Designing a nanobody against a DUF1642 domain-containing protein

The target, a DUF1642 domain-containing protein or one domain of it: MKNITQEYVDGIKKHDGFIVVKVPVVSEGVASWFEENKDNLGLEIWMYIYNFDKHKNECDSFCMFMNDKSGKQFETLVSMQYGYYVQKEVIE

The starting nanobody, numbered sequentially along the chain shown, as is the target: QVQLQESGGGLVQAGGSLRLSCTTSGFPASTGRNSWFRQAPGEEREFVGAIYSYLGGTDYADSVKGRFTISRDNAKNTFYLQMNSLKTEDTAVYYCARRRRIGPGLYENVWGQGTQVTVSS

The two are predicted to dock like this:
Amino acid sequence: MKNITQEYVDGIKKHDGFIVVKVPVVSEGVASWFEENKDNLGLEIWMYIYNFDKHKNECDSFCMFMNDKSGKQFETLVSMQYGYYVQKEVIE
Amino acid sequence: QVQLQESGGGLVQAGGSLRLSCTTSGFPASTGRNSWFRQAPGEEREFVGAIYSYLGGTDYADSVKGRFTISRDNAKNTFYLQMNSLKTEDTAVYYCARRRRIGPGLYENVWGQGTQVTVSS
Repeated sequence: MKNITQEYVDGIKKHDGFIVVKVPVVSEGVASWFEENKDNLGLEIWMYIYNFDKHKNECDSFCMFMNDKSGKQFETLVSMQYGYYVQKEVIE
Repeated sequence: QVQLQESGGGLVQAGGSLRLSCTTSGFPASTGRNSWFRQAPGEEREFVGAIYSYLGGTDYADSVKGRFTISRDNAKNTFYLQMNSLKTEDTAVYYCARRRRIGPGLYENVWGQGTQVTVSS
């Protein structure tokens, strides 16, 4: 018989009744990849990175975004599930 | 079966314009990435730009931004590369490509046969 317990750890604290969130701004290439892959996001991110050397010559905005040595691409992709802006270049 | 065929290459003077076409079959227009690459003699293939199904967005290499435009006509199963203000360094074989997902996080390109663009001074 397993004796397994769970302990709640509190998360984001409300501030004056509001939750402050950072809304990511991403390129069209990142948005397109996210929309194609969001239903299995964790696996798709992991496998893309695991196979990154097979894609390194792609050079589109998603590939460049995923080549971020800081690791912030993970935080960005996860947060896109809660909404995001797509940055567009407009010439008028 | 995914197939791509380029056309519209040729000889053009510097400063001129040329439109390449990529006729496609075997993939749905509602998903994916379609792109243009180029290869000069003795060089690696170089990304030129892409058009995405989602929101119709585009990406371009810095060397062609503002001069080249990618568009799509889904009724004709055709993608285009409009090249303006051509320079001699734009001389290359131009390839269209479709990114195909072959597994989670794993992609390959399906390539056309290429079309030569030569820009004379």

All structures and outcomes here are computed, so each verdict comes from a prediction rather than a laboratory measurement.

Trial 1. Judge G105F, in the binder's CDR3: does predicted binding to the target drop? Result: Yes, it drops sharply, and the starting design remains the current lead. Binder G105 hydrogen-bonds through its backbone to target E44, whereas the phenylalanine variant cannot be placed reliably on the target. Glycine lets a backbone approach very closely, and there may be no room here for a ring.

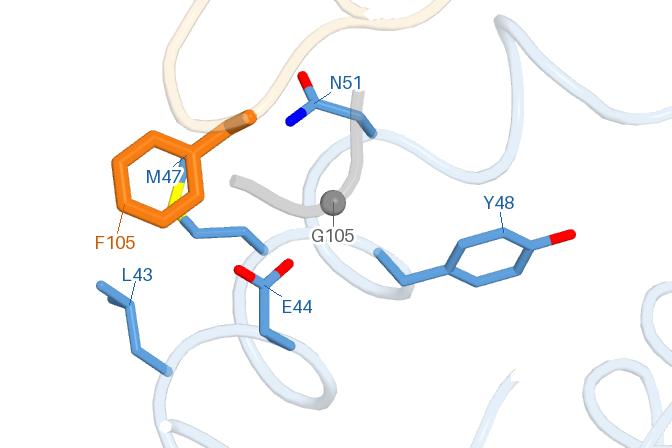
G105F laid onto the earlier pose near target E44, M47 and Y48, with the old residue gray, the new one orange and target residues blue. In every panel, a dashed line is a polar contact in that particular model; some don't hold up in repeat predictions, and the text doesn't count them.

Trial 2. Claim: the CDR3 variant Y107Q and the current lead are predicted to bind about equally. True or false? Result: False; the variant is predicted to bind worse and is set aside. Binder Y107 hydrogen-bonds to target W33, rests against Y48 and H55, and bonds to H55 through its backbone. Glutamine only grazes target E36 and H55. A new contact between binder K65 and target E89 apparently cannot make up for the missing ring.

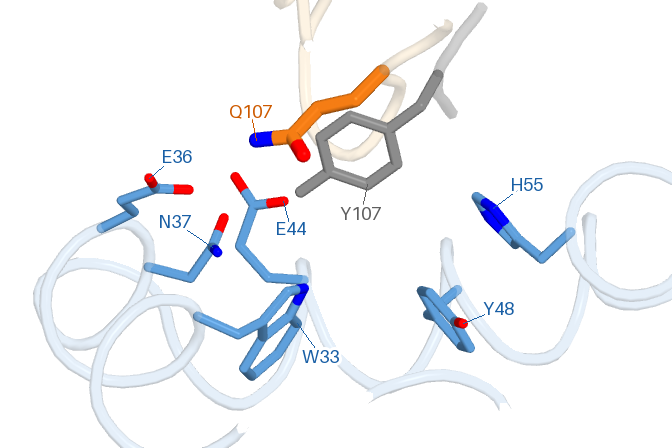
Y107Q with target W33, E36, Y48 and H55.

Trial 3. Statement: G105I and L106E together, in CDR3, would impair predicted recognition of the target. True? Result: True, and severely, so neither change is kept. In the current lead, binder G105 bonds to target E44 and binder L106 lies against target N51 and K54. The variant has no trustworthy placement to compare. Crowding at 105 would fit trial 1, but the two changes cannot be separated.

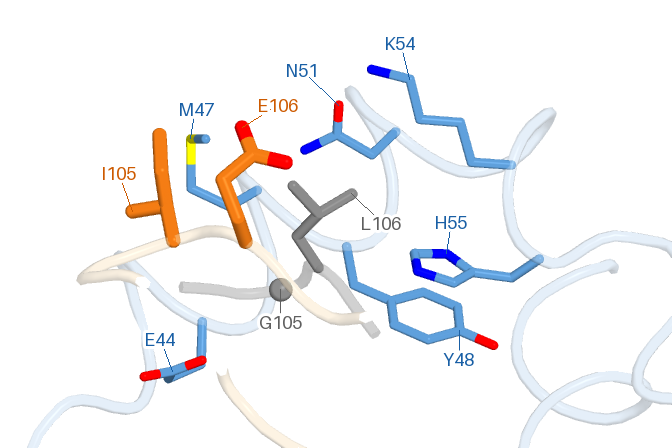
G105I and L106E laid onto the earlier pose, beside target E44, N51 and K54.

Trial 4. How would you classify the effect of L106N on predicted binding: increased, decreased or unchanged? Result: Increased, and this variant becomes the current lead. Asparagine keeps leucine's contact with target N51 and hydrogen-bonds to K54, where leucine only packed. Nearby, the backbone of binder G105 gains a bond to target N51, and that of binder Y107 switches from target H55 to K54. A small polar amide seems to suit these polar neighbours better than a hydrocarbon does.

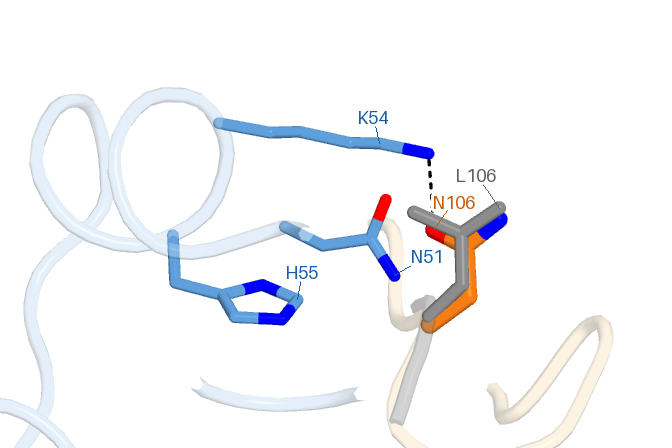
L106N with target N51, K54 and H55.

Trial 5. Judge D59T, in CDR2: does modelled binding drop? Result: Yes, it drops, and aspartate stays. Binder D59 hydrogen-bonds to target S61 and the backbone of G29, while threonine merely brushes these residues and E28. Binder R99 also moves its salt bridge from target D60 to E36, and binder R33 settles against target D60. The lost hydrogen bonds are the likely cost, suggesting that a well-placed acid can be useful even on an acidic surface.

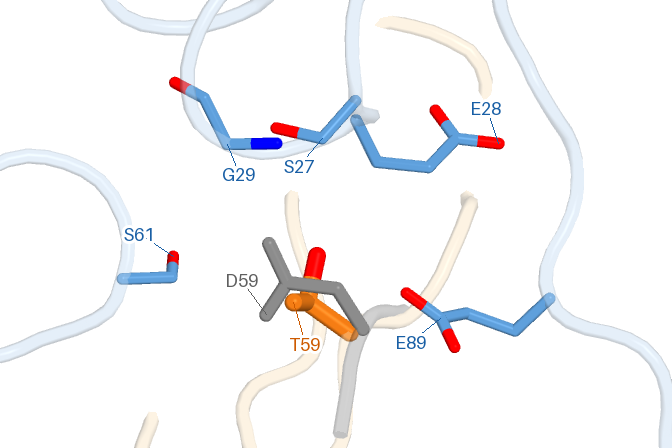
D59T with target E28, G29 and S61.

Trial 6. Claim: the CDR3 variant E108Q matches the current lead in predicted binding. True or false? Result: True, they are about equal, and the change is not carried forward. Binder E108 makes only glancing contact with target K54, and glutamine finds no consistent partner. The backbone bond from binder G105 to target N51 disappears, and that from binder Y107 returns from target K54 to H55. The charge at 108 appears to matter little.

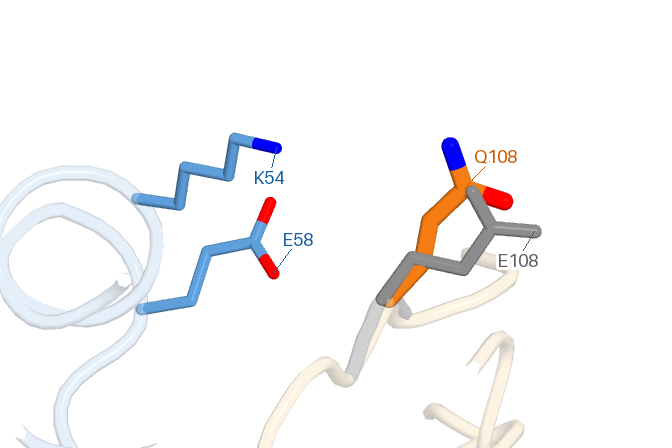
E108Q with target K54 and E58.

Trial 7. Statement: N106R would impair modelled recognition of the target. True? Result: True, by a wide margin, so asparagine is retained. Binder N106 touches target N51 and hydrogen-bonds to K54. Arginine loses both interactions and puts a positive charge beside that lysine. Hydrogen bonds from binder D59, G105 and Y107 to target G29, N51 and K54, respectively, also disappear. Repulsion and extra length probably unsettle the loop.

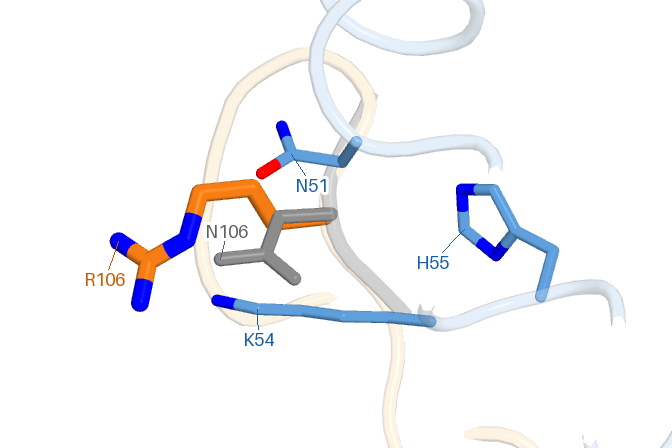
N106R with target N51, K54 and H55.

Trial 8. Is predicted binding increased, decreased or unchanged by G105W? Result: Greatly decreased, and the current lead stands. The backbone of binder G105 now hydrogen-bonds to target E44, N51 and H55. With tryptophan, no dependable arrangement of the complex emerges. The largest side chain presumably cannot fit where the loop lies so close to the target's helical surface.

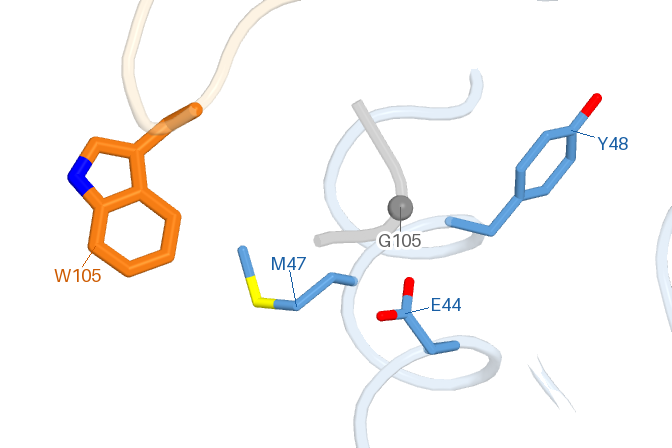
G105W laid onto the earlier pose, beside target E44, M47 and Y48.

Trial 9. Judge L55R, in CDR2: does computed binding drop? Result: No, it climbs, and the variant becomes the current lead. Binder L55 has no lasting contact with the target, but arginine reaches target E28 and forms a salt bridge. It also approaches the positive charge of target K88. The attraction seems to outweigh that repulsion, putting an idle position to work.

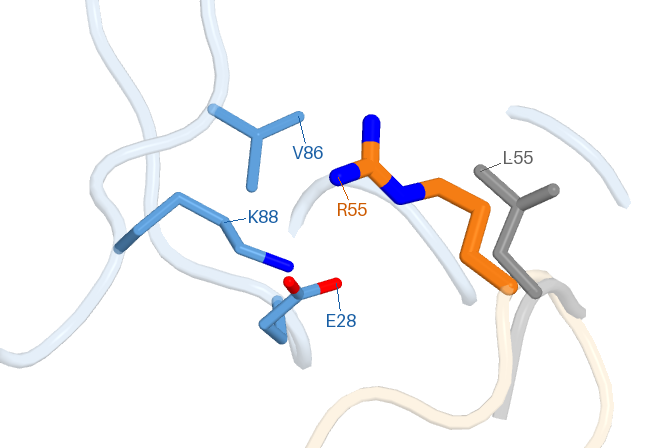
L55R with target E28, V86 and K88.

Trial 10. Claim: the G105E variant and the current lead are expected to bind about equally. True or false? Result: False; predicted binding is far worse, and glycine stays. Of glycine's backbone bonds to target E44, N51 and H55, only the first survives. Glutamate adds hydrogen bonds to target W33 and H55 and touches M47 and Y48, but brings its charge near E44. Binder P104, N106 and Y107 lose interactions with target M47, N51 and W33, respectively, while binder Y60 and G66 gain contacts with target E89. Repulsion and displaced neighbours probably cost more than the new contacts supply.

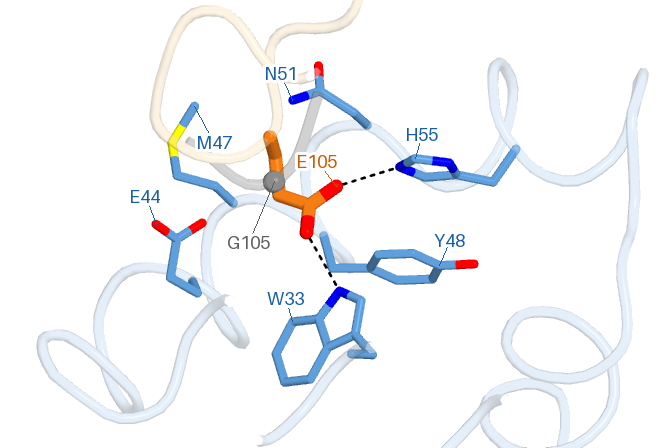
G105E with target W33, E44, M47, Y48 and H55.

Trial 11. Statement: T58N in CDR2 with R99N in CDR3 would impair predicted recognition. True? Result: Not true; it stays about steady, and the current lead is kept. Either residue at binder position 58 only skims target E28. Binder R99 gives up a salt bridge with target D60, which asparagine scarcely reaches, and binder Y52 loses its hydrogen bond to target S61. The contacts do not explain why these losses are tolerated.

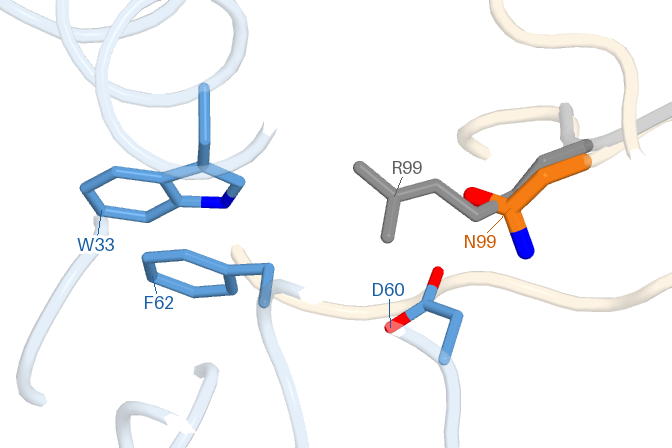
R99N with target W33, D60 and F62.

Trial 12. How should we classify modelled binding after E108N: increased, decreased or unchanged? Result: Essentially unchanged, so the current lead remains. Glutamate and asparagine both sit at the fringe of target K54 and E58. Together with trial 6, this suggests that binder position 108 contributes little to the interface.

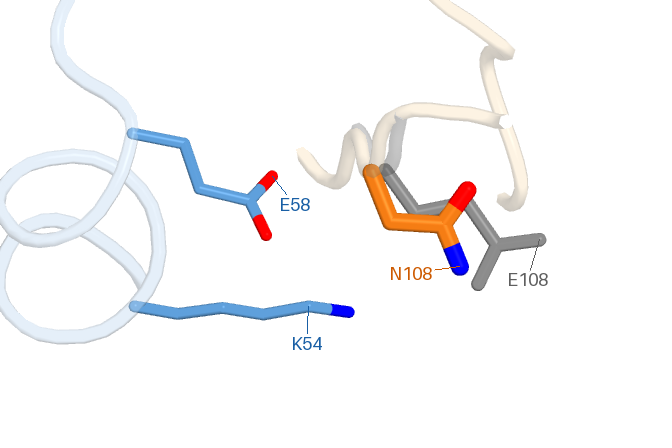
E108N with target K54 and E58.

Trial 13. Judge Y52K in CDR2 combined with N109Y in CDR3: does predicted binding drop? Result: Yes, steeply, and both changes are discarded. In the current lead, binder Y52 lies across target E28, G29 and S32 and hydrogen-bonds to S61, while binder N109 holds target E58 through both side chain and backbone. The variant's position on the target is uncertain. Losing a flat ring at 52, adding one at 109, or both could be responsible.

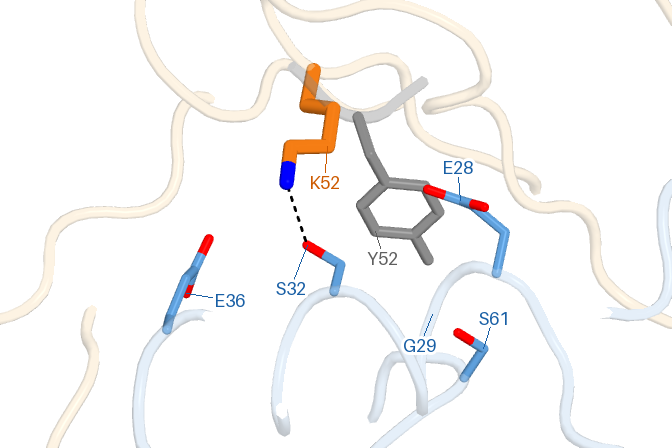
Y52K with target E28, G29, S32 and S61.

Trial 14. Claim: R33Y in CDR1 plus G105K leaves computed binding about equal to that of the current lead. True or false? Result: False; it is far worse, and neither change is kept. Binder R33 touches target W33 and forms a salt bridge with E36, whereas tyrosine contacts and hydrogen-bonds to D60. Lysine loses glycine's backbone bonds and takes over target L43 and M47 from binder P104, while binder N106 loses its packing against target N51. Disruption at 105 fits earlier trials, though R33Y may contribute.

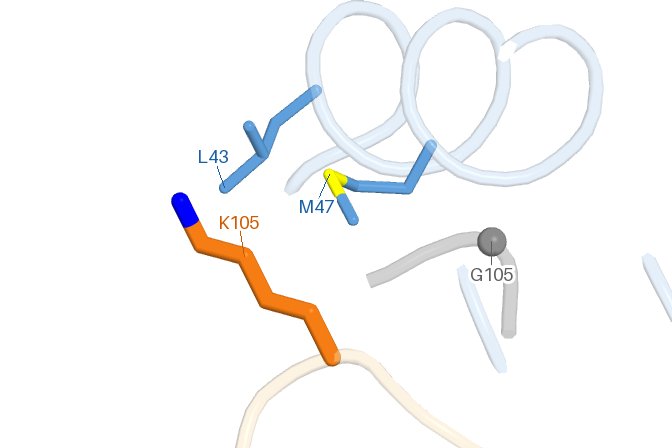
G105K with target L43 and M47, the old binder laid onto the new pose.

Trial 15. Statement: N109H would impair predicted recognition of the target. True? Result: Not true; it holds roughly level, and the current lead stays. Like asparagine, histidine rests against target E58 and hydrogen-bonds to it through its side chain, although the backbone bond is gone. That remaining polar contact appears to be enough.

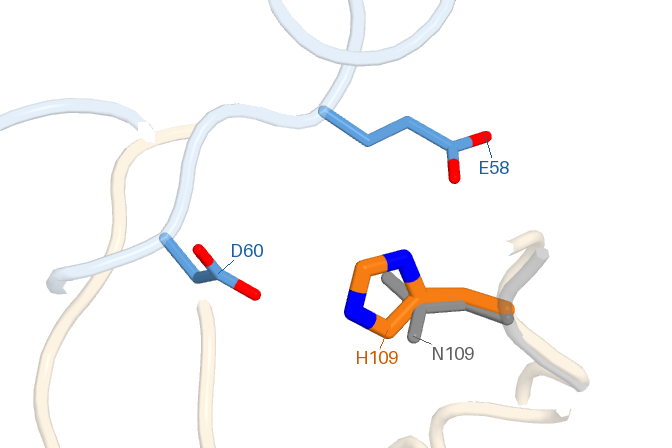
N109H with target E58 and D60.

Trial 16. Does N109R leave predicted binding increased, decreased or unchanged? Result: Decreased, so the change is dropped. Arginine replaces asparagine's hydrogen bonds to target E58 with a salt bridge, and binder R101 gains contacts with target E36 and N37. However, binder F47, P104 and G105 lose contacts with target S61, M47 and N51, respectively. Accommodating the longer side chain may shift the rest of the interface, despite the complementary charge.

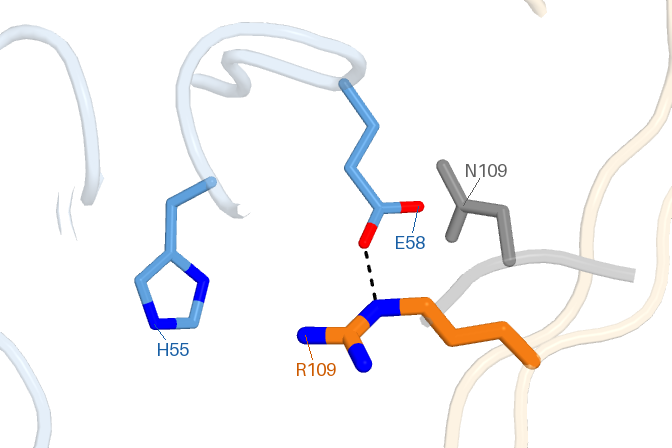
N109R with target H55 and E58.

Trial 17. Judge the CDR2 pair Y52H and R55H: does modelled binding drop? Result: Yes, it drops, and the current lead is retained. Histidine at binder position 52 keeps tyrosine's packing against target E28, G29 and S32 but lacks its hydrogen bond to S61. Histidine at 55 loses arginine's salt bridge to target E28 and finds no stable substitute. A cost from that loss would agree with trial 9, but neither change is tested alone.

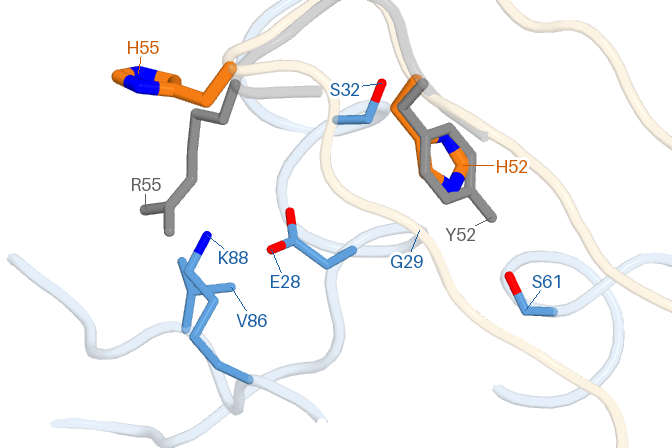
Y52H and R55H with target E28, G29, S32, S61 and K88.

Trial 18. Claim: the N109K variant and the current lead are predicted to bind about equally. True or false? Result: False; the variant is predicted to bind worse and is not kept. Lysine leaves asparagine's partner, target E58, for a salt bridge with D60. Binder R101 gains a hydrogen bond to target N37, but binder G105 and Y107 lose theirs to target N51 and W33. As with arginine, a long positive side chain seems to disturb the surrounding loop.

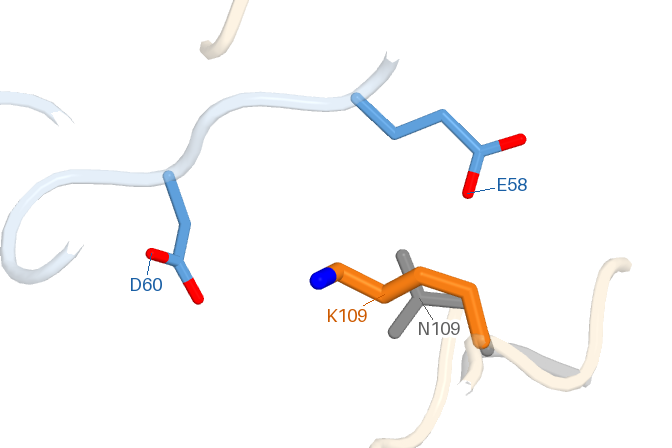
N109K with target E58 and D60.

Trial 19. Statement: R33Q in CDR1 with Y54F in CDR2 would impair predicted recognition. True? Result: Not true; it improves, and both changes enter the current lead. Binder position 33 trades packing against target W33 and a salt bridge with E36 for a hydrogen bond to D60. Binder F54 keeps tyrosine's contacts with target S32 and E35 and adds A31, while binder Y52 loses its bond to target S61. The gain could come from the compact amide, a snugger ring or both.

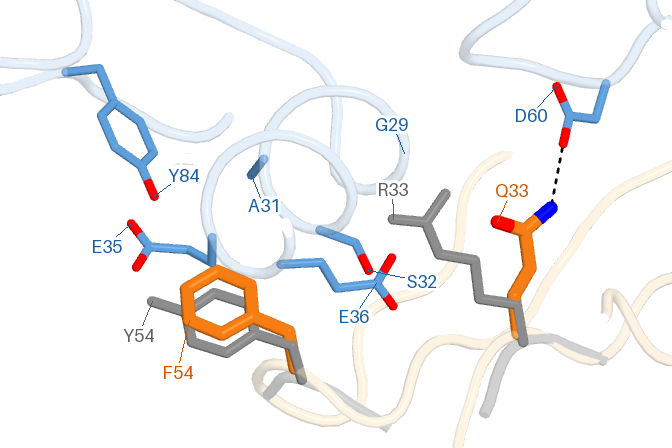
R33Q and Y54F with target A31, S32, E35, E36 and D60.

The best design overall carries R33Q, Y54F, L55R and L106N. It is predicted to bind far better than the start, and its interface is modelled with confidence.

Its sequence: QVQLQESGGGLVQAGGSLRLSCTTSGFPASTGQNSWFRQAPGEEREFVGAIYSFRGGTDYADSVKGRFTISRDNAKNTFYLQMNSLKTEDTAVYYCARRRRIGPGNYENVWGQGTQVTVSS

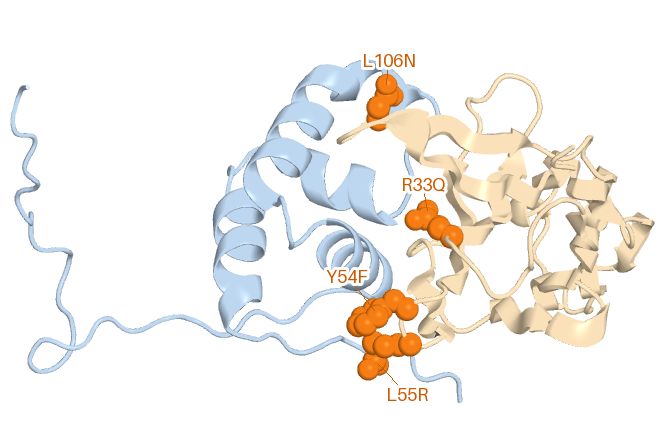
The whole final complex, with the target pale blue, the binder pale orange and side chains that differ from the start as orange spheres.

What, then, does this target want from a binder? The predictions favor a CDR3 that lies close against its helices. Glycine at binder position 105 allows backbone bonds to target E44, N51 and H55. Beside it, they favor a small amide at 106 for target N51 and K54, and tyrosine at 107 for target W33, Y48 and H55. At binder position 109, asparagine or histidine supplies a hydrogen bond to target E58, while 108 accepts either glutamate or an amide.

In CDR2, the predictions favor aromatic rings at 52 and 54 along the target helix from E28 to E35, arginine at 55 for target E28, and aspartate at 59 for target G29 and S61. Glutamine at binder position 33, facing target D60, and phenylalanine at 54 are supported only as a pair.

The predictions argue against adding a side chain at binder position 105, placing arginine at 106 beside target K54, or giving up the ring at 107 or the hydrogen bonds at 59. They also disfavor long positive residues at 109: although this surface is rich in acids, a new salt bridge seems to help only when the surrounding contacts survive.